The starting design was an 88-residue minibinder against an acyl-CoA dehydrogenase from Bacteroidota, possibly a single domain of the enzyme. It lay against the target with two helices and an N-terminal loop. All structures and binding outcomes here are computational estimates, and none was measured.

Target sequence: MTRILDERGWLGADIIGGKGNATLFLVIQHADQATQERYLPMMREAVAKGNAEGSSLALLEDRVALGQGKRQIYGSQIGRDNDTGEYFILPLEDPDKVDERRGQVGLDPLAEYPGNWDLTWDPVKYKEQLPALEAKQRQQRK

Starting binder: GSSMYDRPAPNYPEVNENSSIEYLKDYRDYLIELIEYVKEEEKEFEENKDDYSEKDYEDTKELYKVMREILEKELKKVDKLYQEKLNQ

In silico complex, binder last:
């Protein structure tokens, strides 16, 4: 199924153009976890060579980390509480320093990100909520 | 997110049996739109095939096929969950 990905890796902007590169990222972001994990090191290499976007890589890093039961790095992934309908930032490593990490990869500060989800970023409240968010994640992961 | 380029749609929560029917519908509609976007890009790629070496053309053509297959698989998963919620 992913033979061309295995043989050529990430076909960067120098081959498929800027729009094609952005599209490939969106597609891989919605692939199954095995495909994402397989492609992640290839995307890292592409970013290092200037053939993919660091901000896109950050989002894939977060999705892969969460799929492995780890906390996300950049705060890009949003969950929804099925009981209340409220959105929340999925478990995030070191919330106080997240904007330093986001800046290093070209992402805007986290407070500017969740407006479309009716979210307010409050790292003090977030740290209070984090144990409950992690407990919920463990329940949902089998 | 109303635009593929203006918001990273990859922030939609991973779907499962606990996802709300509203979220499943929104994500399904997003995937349909993304599939159409991939098809439009593939058409533009084919119209410009003379800009590619034979190897790059064949590899890129196969990549578009793989991209469509990945999205169609995810859409099938989401639609199944959505239909199951409709029958609750």
């Amino acid at each position: 199924m992913t033979r061309i990905l295995d043989e050529r890796g990430w076909l960067g902007a120098d081959i498929i153009g800027g729009k094609g590169n952005a599209t490939l990222f969106l597609v891989i972001q919605h692939a199954d976890q095995a495909t994402q994990e397989r492609y992640l090191p290839m995307m890292r290499e592409a970013v290092a060579k200037g053939n993919a976007e660091g901000s896109s890589l950050a989002l894939l890093e977060d999705r892969v980390a969460l799929g492995q039961g780890k906390r996300q790095i950049y705060g890009s992934q949003i969950g929804r509480d099925n009981d209340t309908g409220e959105y929340f930032i999925l478990p995030l490593e070191d919330p106080d320093k997240v904007d330093e990490r986001r800046g290093q990869v070209g992402l805007d500060p986290l407070a500017e990100y969740p407006g479309n989800w009716d979210l307010t970023w409050d790292p003090v409240k977030y740290k209070e909520q984090l144990p409950a968010l992690e407990a919920k994640q463990r329940q949902q992961r089998k | 997110g109303s635009s593929m380029y203006d918001r990273p749609a990859p922030n939609y929560p991973e779907v499962n049996e606990n996802s709300s029917i509203e979220y499943l519908k929104d994500y399904r509609d997003y995937l349909i739109e993304l599939i159409e976007y991939v098809k439009e890009e593939e058409k533009e790629f084919e119209e410009n095939k003379d800009d590619y070496s034979e190897k790059d053309y064949e590899d890129t053509k196969e990549l578009y096929k793989v991209m469509r297959e990945i999205l169609e698989k995810e859409l099938k998963k989401v639609d199944k969950l959505y239909q199951e919620k409709l029958n609750q």

Binder helix 2 laid L63, M67, I70 and L71 along a hydrophobic surface that included target L5, I16, L24, V27 and A31. At the edges, binder D56 and D59 formed salt bridges with target R8, and binder K73 with target D32. Helix 1 set Y30, L34 and Y37 against target H30, L26 and T23, respectively, while the loop paired the backbone of N11 with that of target I78.

Each mutant was made from, and compared with, the best design so far, called the parent.

## Mutant 1: P13N and V66F

Binder P13 had no steady contact, and V66 rested on target I4. With both mutations, the design was a better predicted binder and became the parent. F66 reached target T2, L5, I28 and Y39, while N13 only grazed the surface. The larger ring probably filled a hydrophobic recess beyond valine's reach, though the two mutations cannot be credited separately.

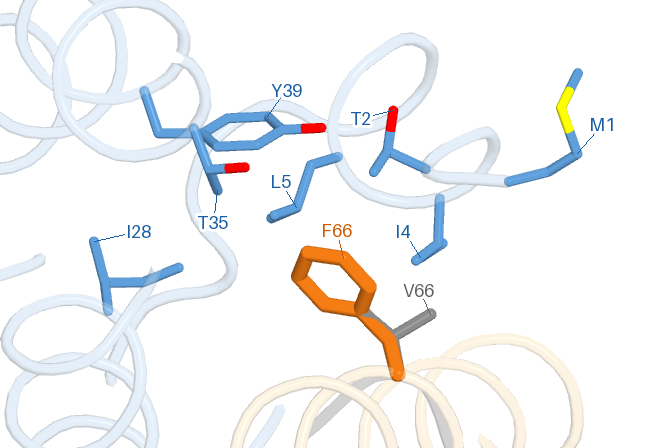
V66F, with the old side chain in gray, the new one in orange, and target residues including L5, I28 and Y39 in blue. The close-ups each come from a single predicted structure, whose polar contacts are dashed; the description keeps to bonds found in a majority of the models.

## Mutant 2: K55R and D59E

Binder K55 sat near the like charges of target R3 and R8, and D59 formed salt bridges with both. The score was about the same, so the parent stayed. E59 still paired with target R8, and R55 still faced it. Both mutations preserved charge, which may be why little changed.

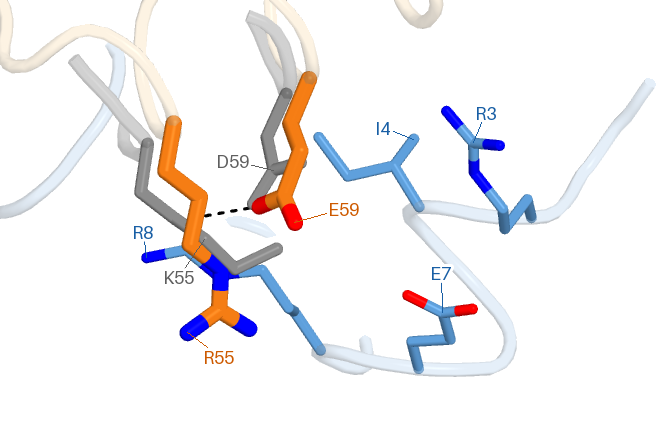
D59E and K55R beside target R3, I4, E7 and R8.

## Mutant 3: Y23G and D26I

In binder helix 1, Y23 leaned on target R80 and D26 formed a salt bridge with it. The model saw no real gain or loss, and the mutations were not kept. Both new residues only brushed target R80, but binder E22 now met it and S20 reached target N82, possibly compensating.

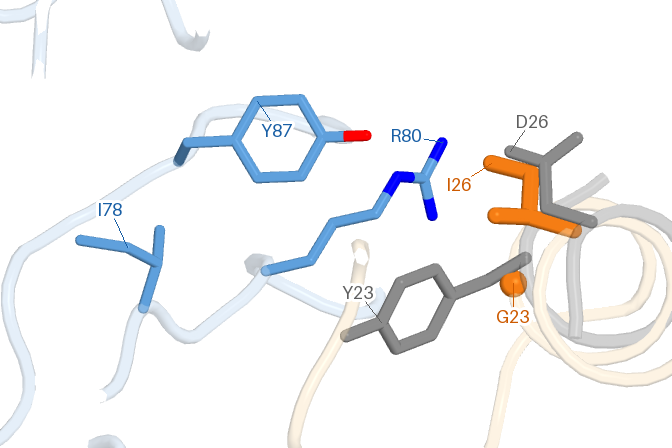
Y23G and D26I with target I78, R80 and Y87.

## Mutant 4: Y52F and L71R

Binder Y52, in a loop, skimmed target I15, while L71 lay against target V27. This mutant was far less likely to bind, by the model. F52 met target I16, and R71 hydrogen-bonded to the backbone of target H30, but the pose shifted and loop contacts with target Q140 and R141 disappeared. A long, charged side chain probably fitted badly beside target V27.

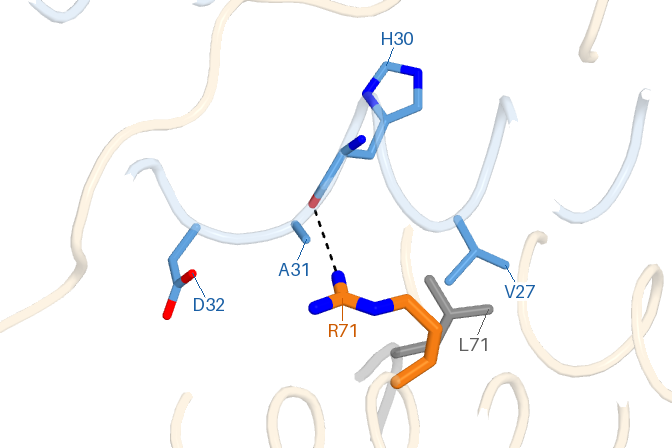
L71R among target V27, H30, A31 and D32.

## Mutant 5: M4L

M4, near the binder's N terminus, made no consistent contact with the target. Leucine gave a predicted gain and was carried forward. L4 had no steady partner either. Elsewhere, binder P10 met target I78, and binder N11 and N13 gained hydrogen bonds to target R63 and Q36, while those to target H30 were lost. The loop may have settled differently, but no direct contact explains the gain.

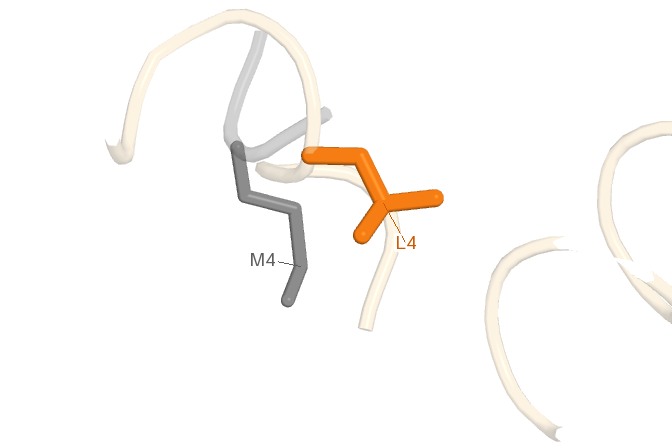
M4L, with no target residue close enough to be drawn.

## Mutant 6: N11K and Y52T

Binder N11 hydrogen-bonded to target R63 and Q77 as well as the backbone of I78, and Y52 grazed target I15. The pair made a poorer predicted binder. K11 kept only glancing contacts, T52 had no steady ones, and binder P10 let go of target R63 and I78. Lysine plausibly upset the loop by removing asparagine's hydrogen bonds and bringing positive charge near target R63.

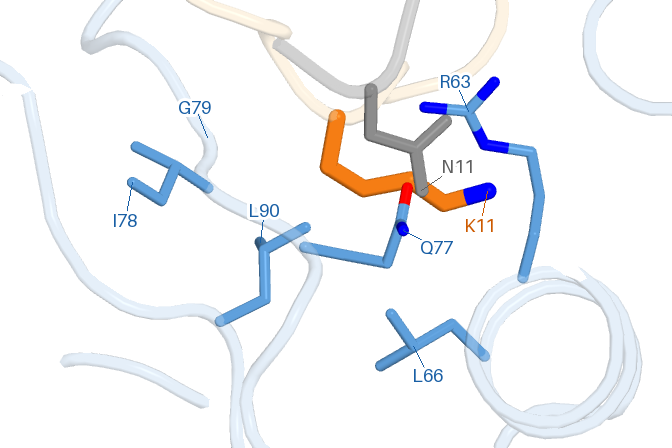
N11K near target R63, Q77, I78 and L90.

## Mutant 7: A9R and E74I

Binder A9 lightly touched target H30, R63 and W117, as E74 did target H30, A31 and D32. By the score, the mutant was inferior. R9 settled on target H30 and I74 on target A31, but the loop lost contacts at P8 and P10. Making room for arginine may have cost more than the new packing returned.

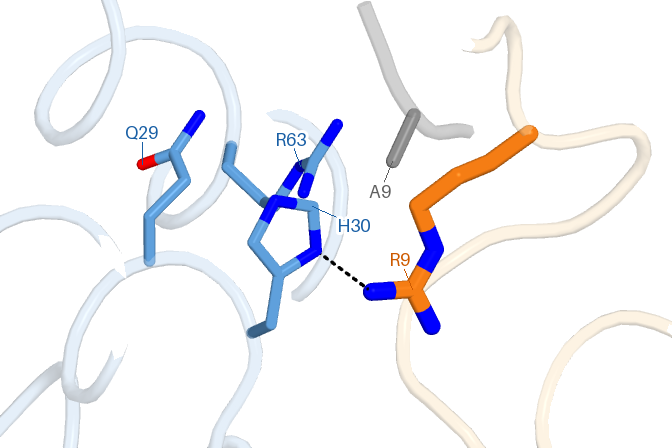
A9R near target Q29, H30 and R63, with the old binder laid onto the new pose.

## Mutant 8: K55R

Binder K55, close to the positive charge of target R8, was now mutated alone. Predicted binding was essentially unchanged, and lysine stayed. R55 lay against target R8, but the like charges remained, so the added contact apparently offered no net benefit.

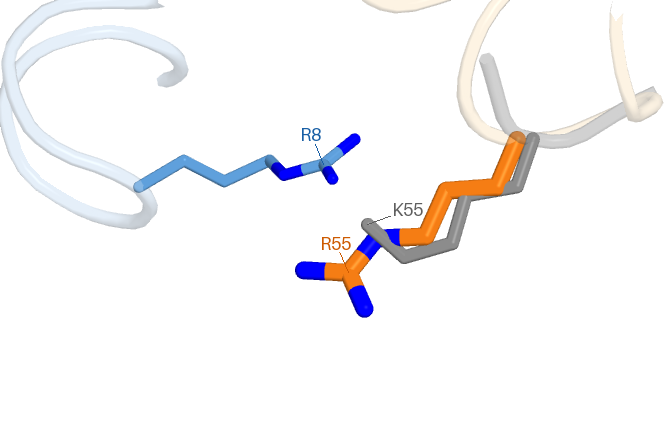
K55R beside target R8.

## Mutant 9: A9R and L34R

Binder A9 had only light contacts with target H30, R63 and W117, whereas L34 rested on target L26. The result was a predicted loss. R9 formed backbone hydrogen bonds with target S76 and I78, but R34 had no steady partner, and binder P8 no longer packed against target N116 or W117. Either the lost leucine contact or the rearranged loop could be responsible.

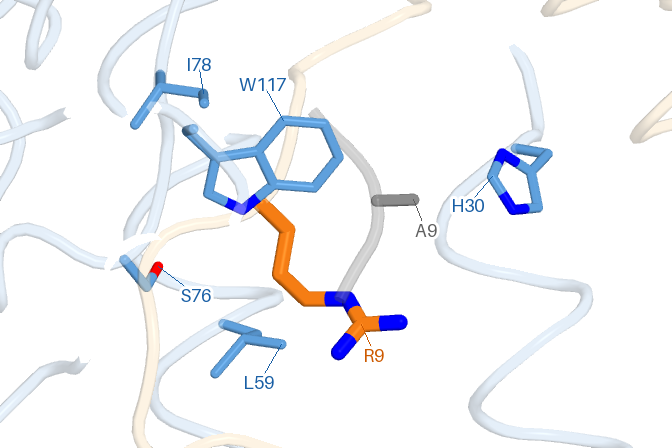
A9R with target H30, L59, S76, I78 and W117.

## Mutant 10: L71F

Binder L71 sat against target V27 in the hydrophobic face of helix 2. Phenylalanine brought a large predicted loss. The ring touched more of the target, spanning L26, V27 and H30, yet the binder loop lost contacts with target R63 and N82. Together with the mutant carrying L71R, this suggests a size limit: even a hydrophobic replacement may wedge the partners apart.

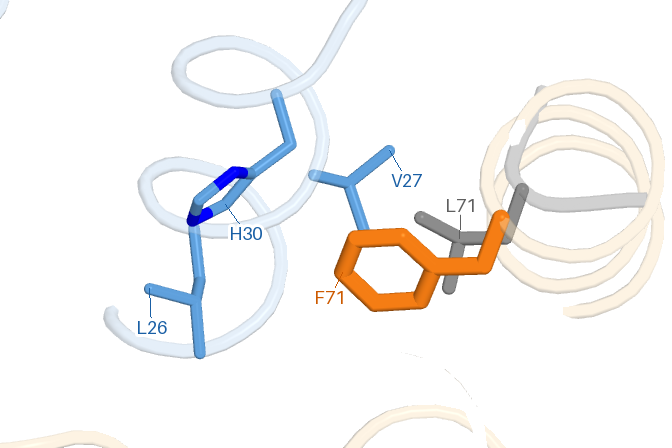
L71F against target L26, V27 and H30.

## Mutant 11: Y52L and K55Q

Binder Y52 brushed target I15, and K55 faced target R8. The mutant scored about level with the parent and was set aside. L52 kept the same faint contact, while Q55 had no steady one. Removing the like charge brought no evident benefit, perhaps because water already screened it at this edge.

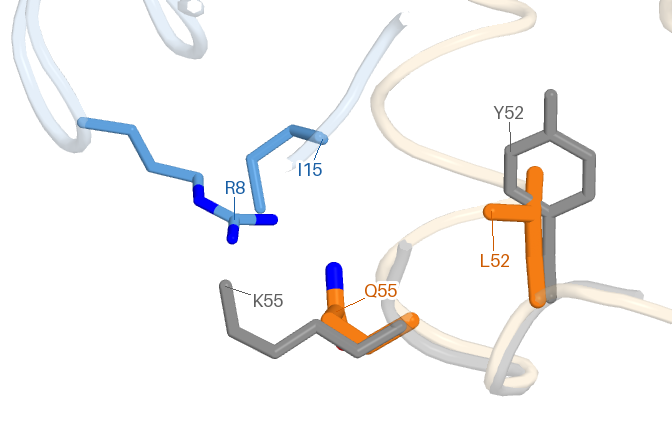
K55Q and Y52L near target R8 and I15.

## Mutant 12: N13F

Binder N13 hydrogen-bonded to target Q36 and the backbone of A31, and leaned on target R63. The model rated the mutant less likely to bind. F13 lay against target R63, L66 and L90 but could not supply those hydrogen bonds, and binder N11 lost its hold on target R63. The site seemed to suit a small polar amide better than a hydrophobic ring.

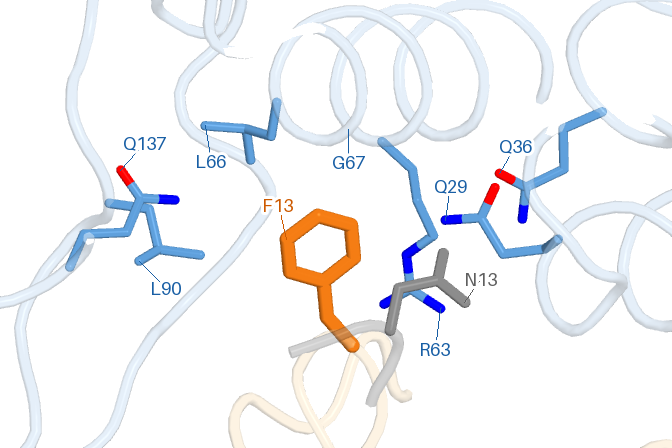
N13F among target residues including Q36, R63, L66 and L90.

## Mutant 13: L34E and Y37N

On binder helix 1, L34 covered target L26 and Y37 covered target T23. Mutating both produced a far poorer predicted binder. E34 scarcely reached target L26, N37 had no steady contact, and binder P10 and N11 lost hydrogen bonds to target R63. The polar replacements probably stripped this helix of the nonpolar surface it presented to the target.

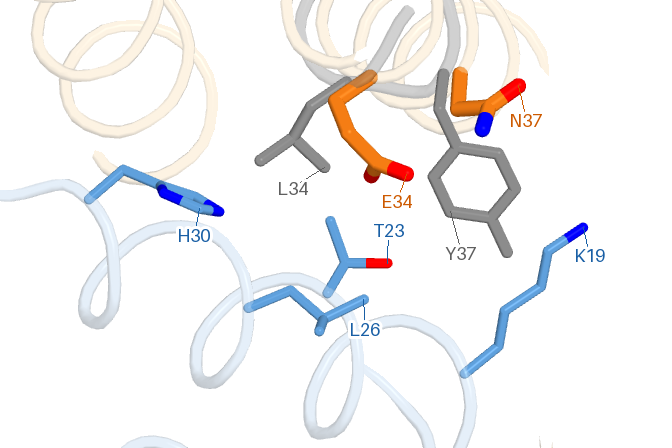
L34E and Y37N opposite target K19, T23, L26 and H30.

## Mutant 14: Y27W

Binder Y27, also in helix 1, just reached target H30. Tryptophan was inferior by the score. W27 made fuller contact with that histidine, but the pose shifted and the loop lost contacts with target R63, Y113 and N116. The bulkier ring seemed to improve local packing at the expense of the overall fit.

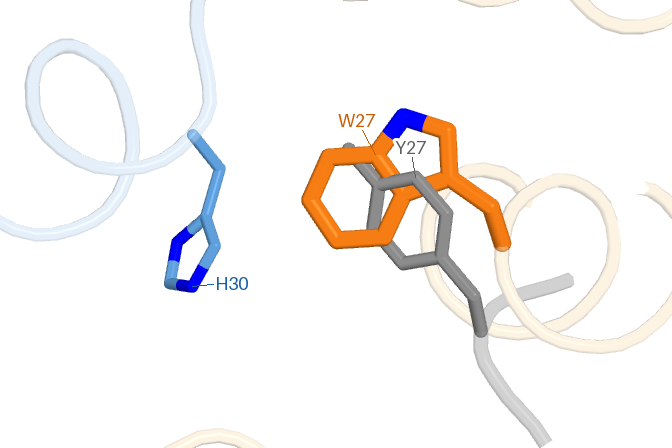
Y27W beside target H30.

## Mutant 15: D56Y and E74L

Binder D56 formed a salt bridge with target R8 and touched target I15, while E74 skimmed target H30, A31 and D32. The predicted loss was large. Y56 lay on target I15 and I16, and L74 on target A31, but the salt bridge was gone and the binder moved. Trading a charge pair for bulk is a plausible cause, although position 74 may have contributed.

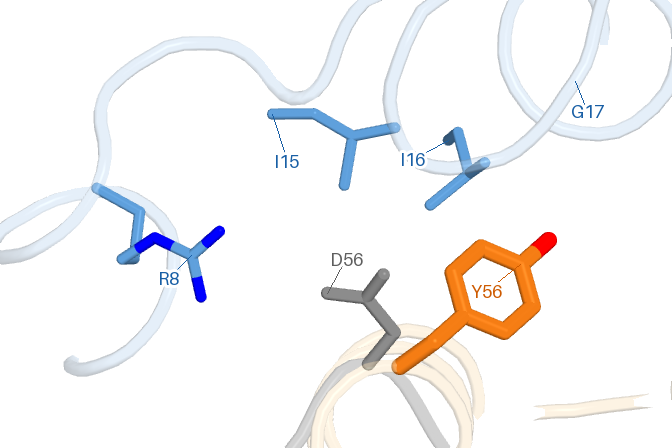
D56Y near target R8, I15, I16 and G17.

## Mutant 16: E17A and F66I

Binder E17 had no steady partner, while F66 nestled among target M1, T2, L5, I28 and Y39. This design was less likely to bind, by the model. A17 remained out of contact, and I66 reached only target M1 and I4, much like the original valine. That supports the idea that the recess favors a large ring, though F66I was not tested alone.

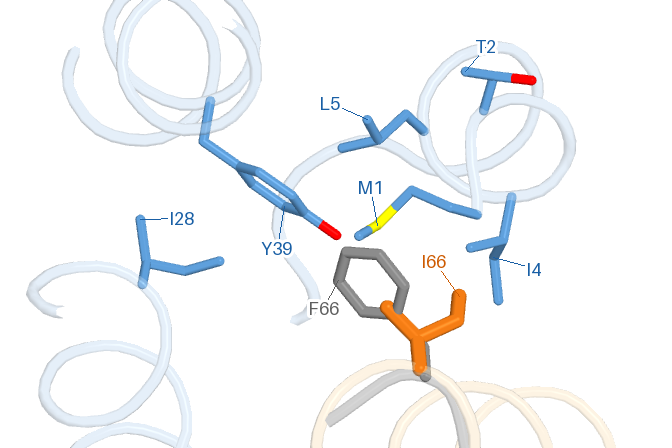
F66I with target M1, T2, I4, L5, I28 and Y39.

## Mutant 17: Y30H and Y52F

Binder Y30 rested on target H30, and Y52 grazed target I15. The mutant was a poorer predicted binder. The binder's new histidine kept the packing and added a hydrogen bond to target H30, while F52 behaved like the tyrosine. Binder P8 came away from target N116 and W117, but contacts at the mutated sites do not explain the loss.

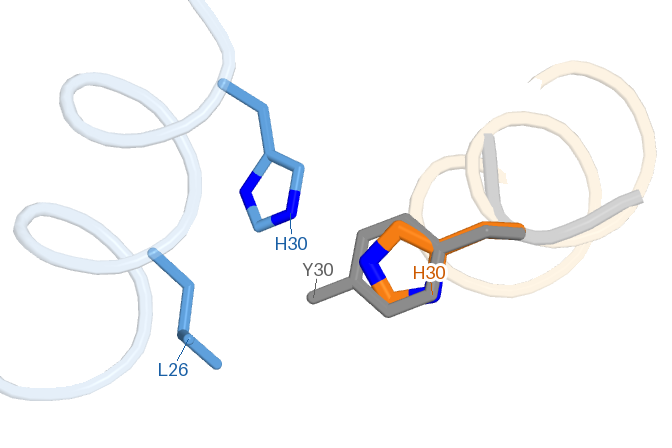
Binder mutation Y30H beside target L26 and H30.

## Mutant 18: N11D and M67P

Binder N11 hydrogen-bonded to target R63, Q77 and I78, and M67 lay across target T23, L24 and V27. By the score, this mutant was far inferior. The model could not place it reliably, so no contacts could be read. Proline probably distorted helix 2 and removed central packing, and the new charge at position 11 may have added to the damage.

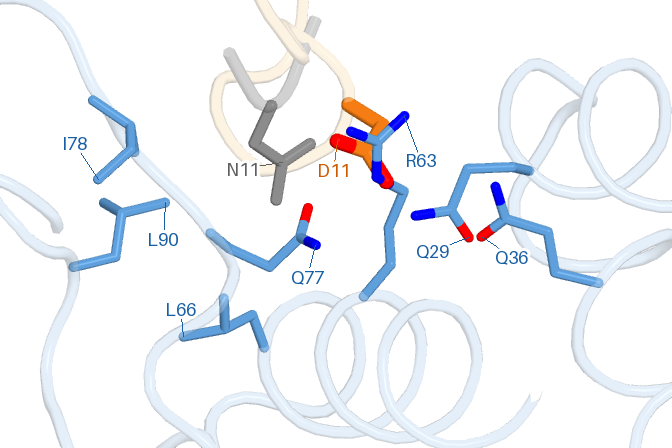
N11D near target R63, Q77 and I78, with the mutant laid onto the parent's pose.

## Mutant 19: D6E and P8S

Binder D6 had no steady contact, while P8 sat against target Y113, N116 and W117. The mutant was more likely to bind, by the model, and replaced the parent. E6 only brushed target W117, but the backbone of S8 hydrogen-bonded to target R63. Binder A9 gained backbone pairing with target I78, and Y5 met target F25. Removing proline's constraint may have let the loop lie closer, though neither mutation was tested alone.

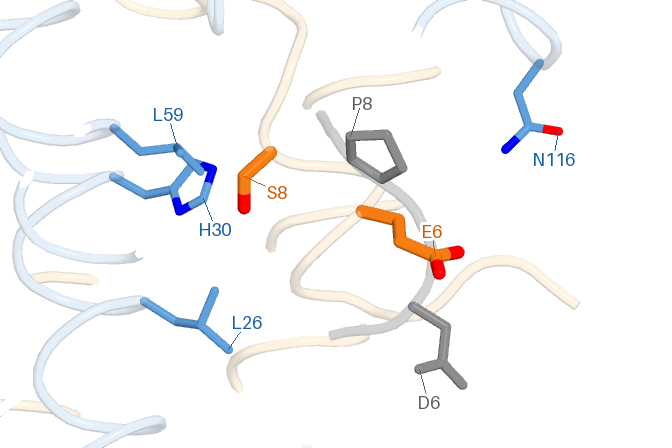
P8S and D6E near target L26, H30, L59 and N116, with the old binder laid onto the new pose.

## The final design and the target's preferences

Mutant 19 was the best design overall and a far better predicted binder than the start. It carried M4L, D6E, P8S, P13N and V66F, and its interface was modelled with confidence.

Final binder: GSSLYERSAPNYNEVNENSSIEYLKDYRDYLIELIEYVKEEEKEFEENKDDYSEKDYEDTKELYKFMREILEKELKKVDKLYQEKLNQ

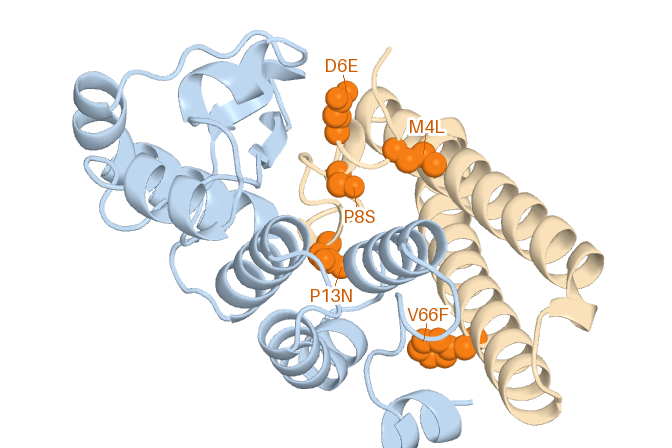
The final complex, with the target in pale blue, the binder in pale orange, and side chains that differ from the start as orange spheres.

The predictions favor a closely fitted hydrophobic face on binder helix 2, built from L63, F66, M67, I70 and L71. Size preferences are local: a large aromatic suits position 66, facing target L5, I28 and Y39, whereas position 71 does best with leucine. Helix 1 supports this face with Y30, L34 and Y37. Acidic side chains at binder positions 56 and 59 complement target R8, while positions 23, 26 and 55 appear tolerant.

In the binder loop, the predictions favor small residues at positions 8 and 9, with backbone hydrogen bonds to target R63 and I78, and asparagines at 11 and 13 that bond to target R63 and Q36.

They argue against extra bulk at binder positions 13, 27 and 71. On the less direct evidence of paired mutations, they also disfavor charge at 9, 11 or 34, a small polar residue at 37, proline at 67, and bulky or hydrophobic replacements for the acids at 56 and 74. An added contact is a poor guide by itself, since several mutants gained one locally while the loop lost contacts and predicted binding fell.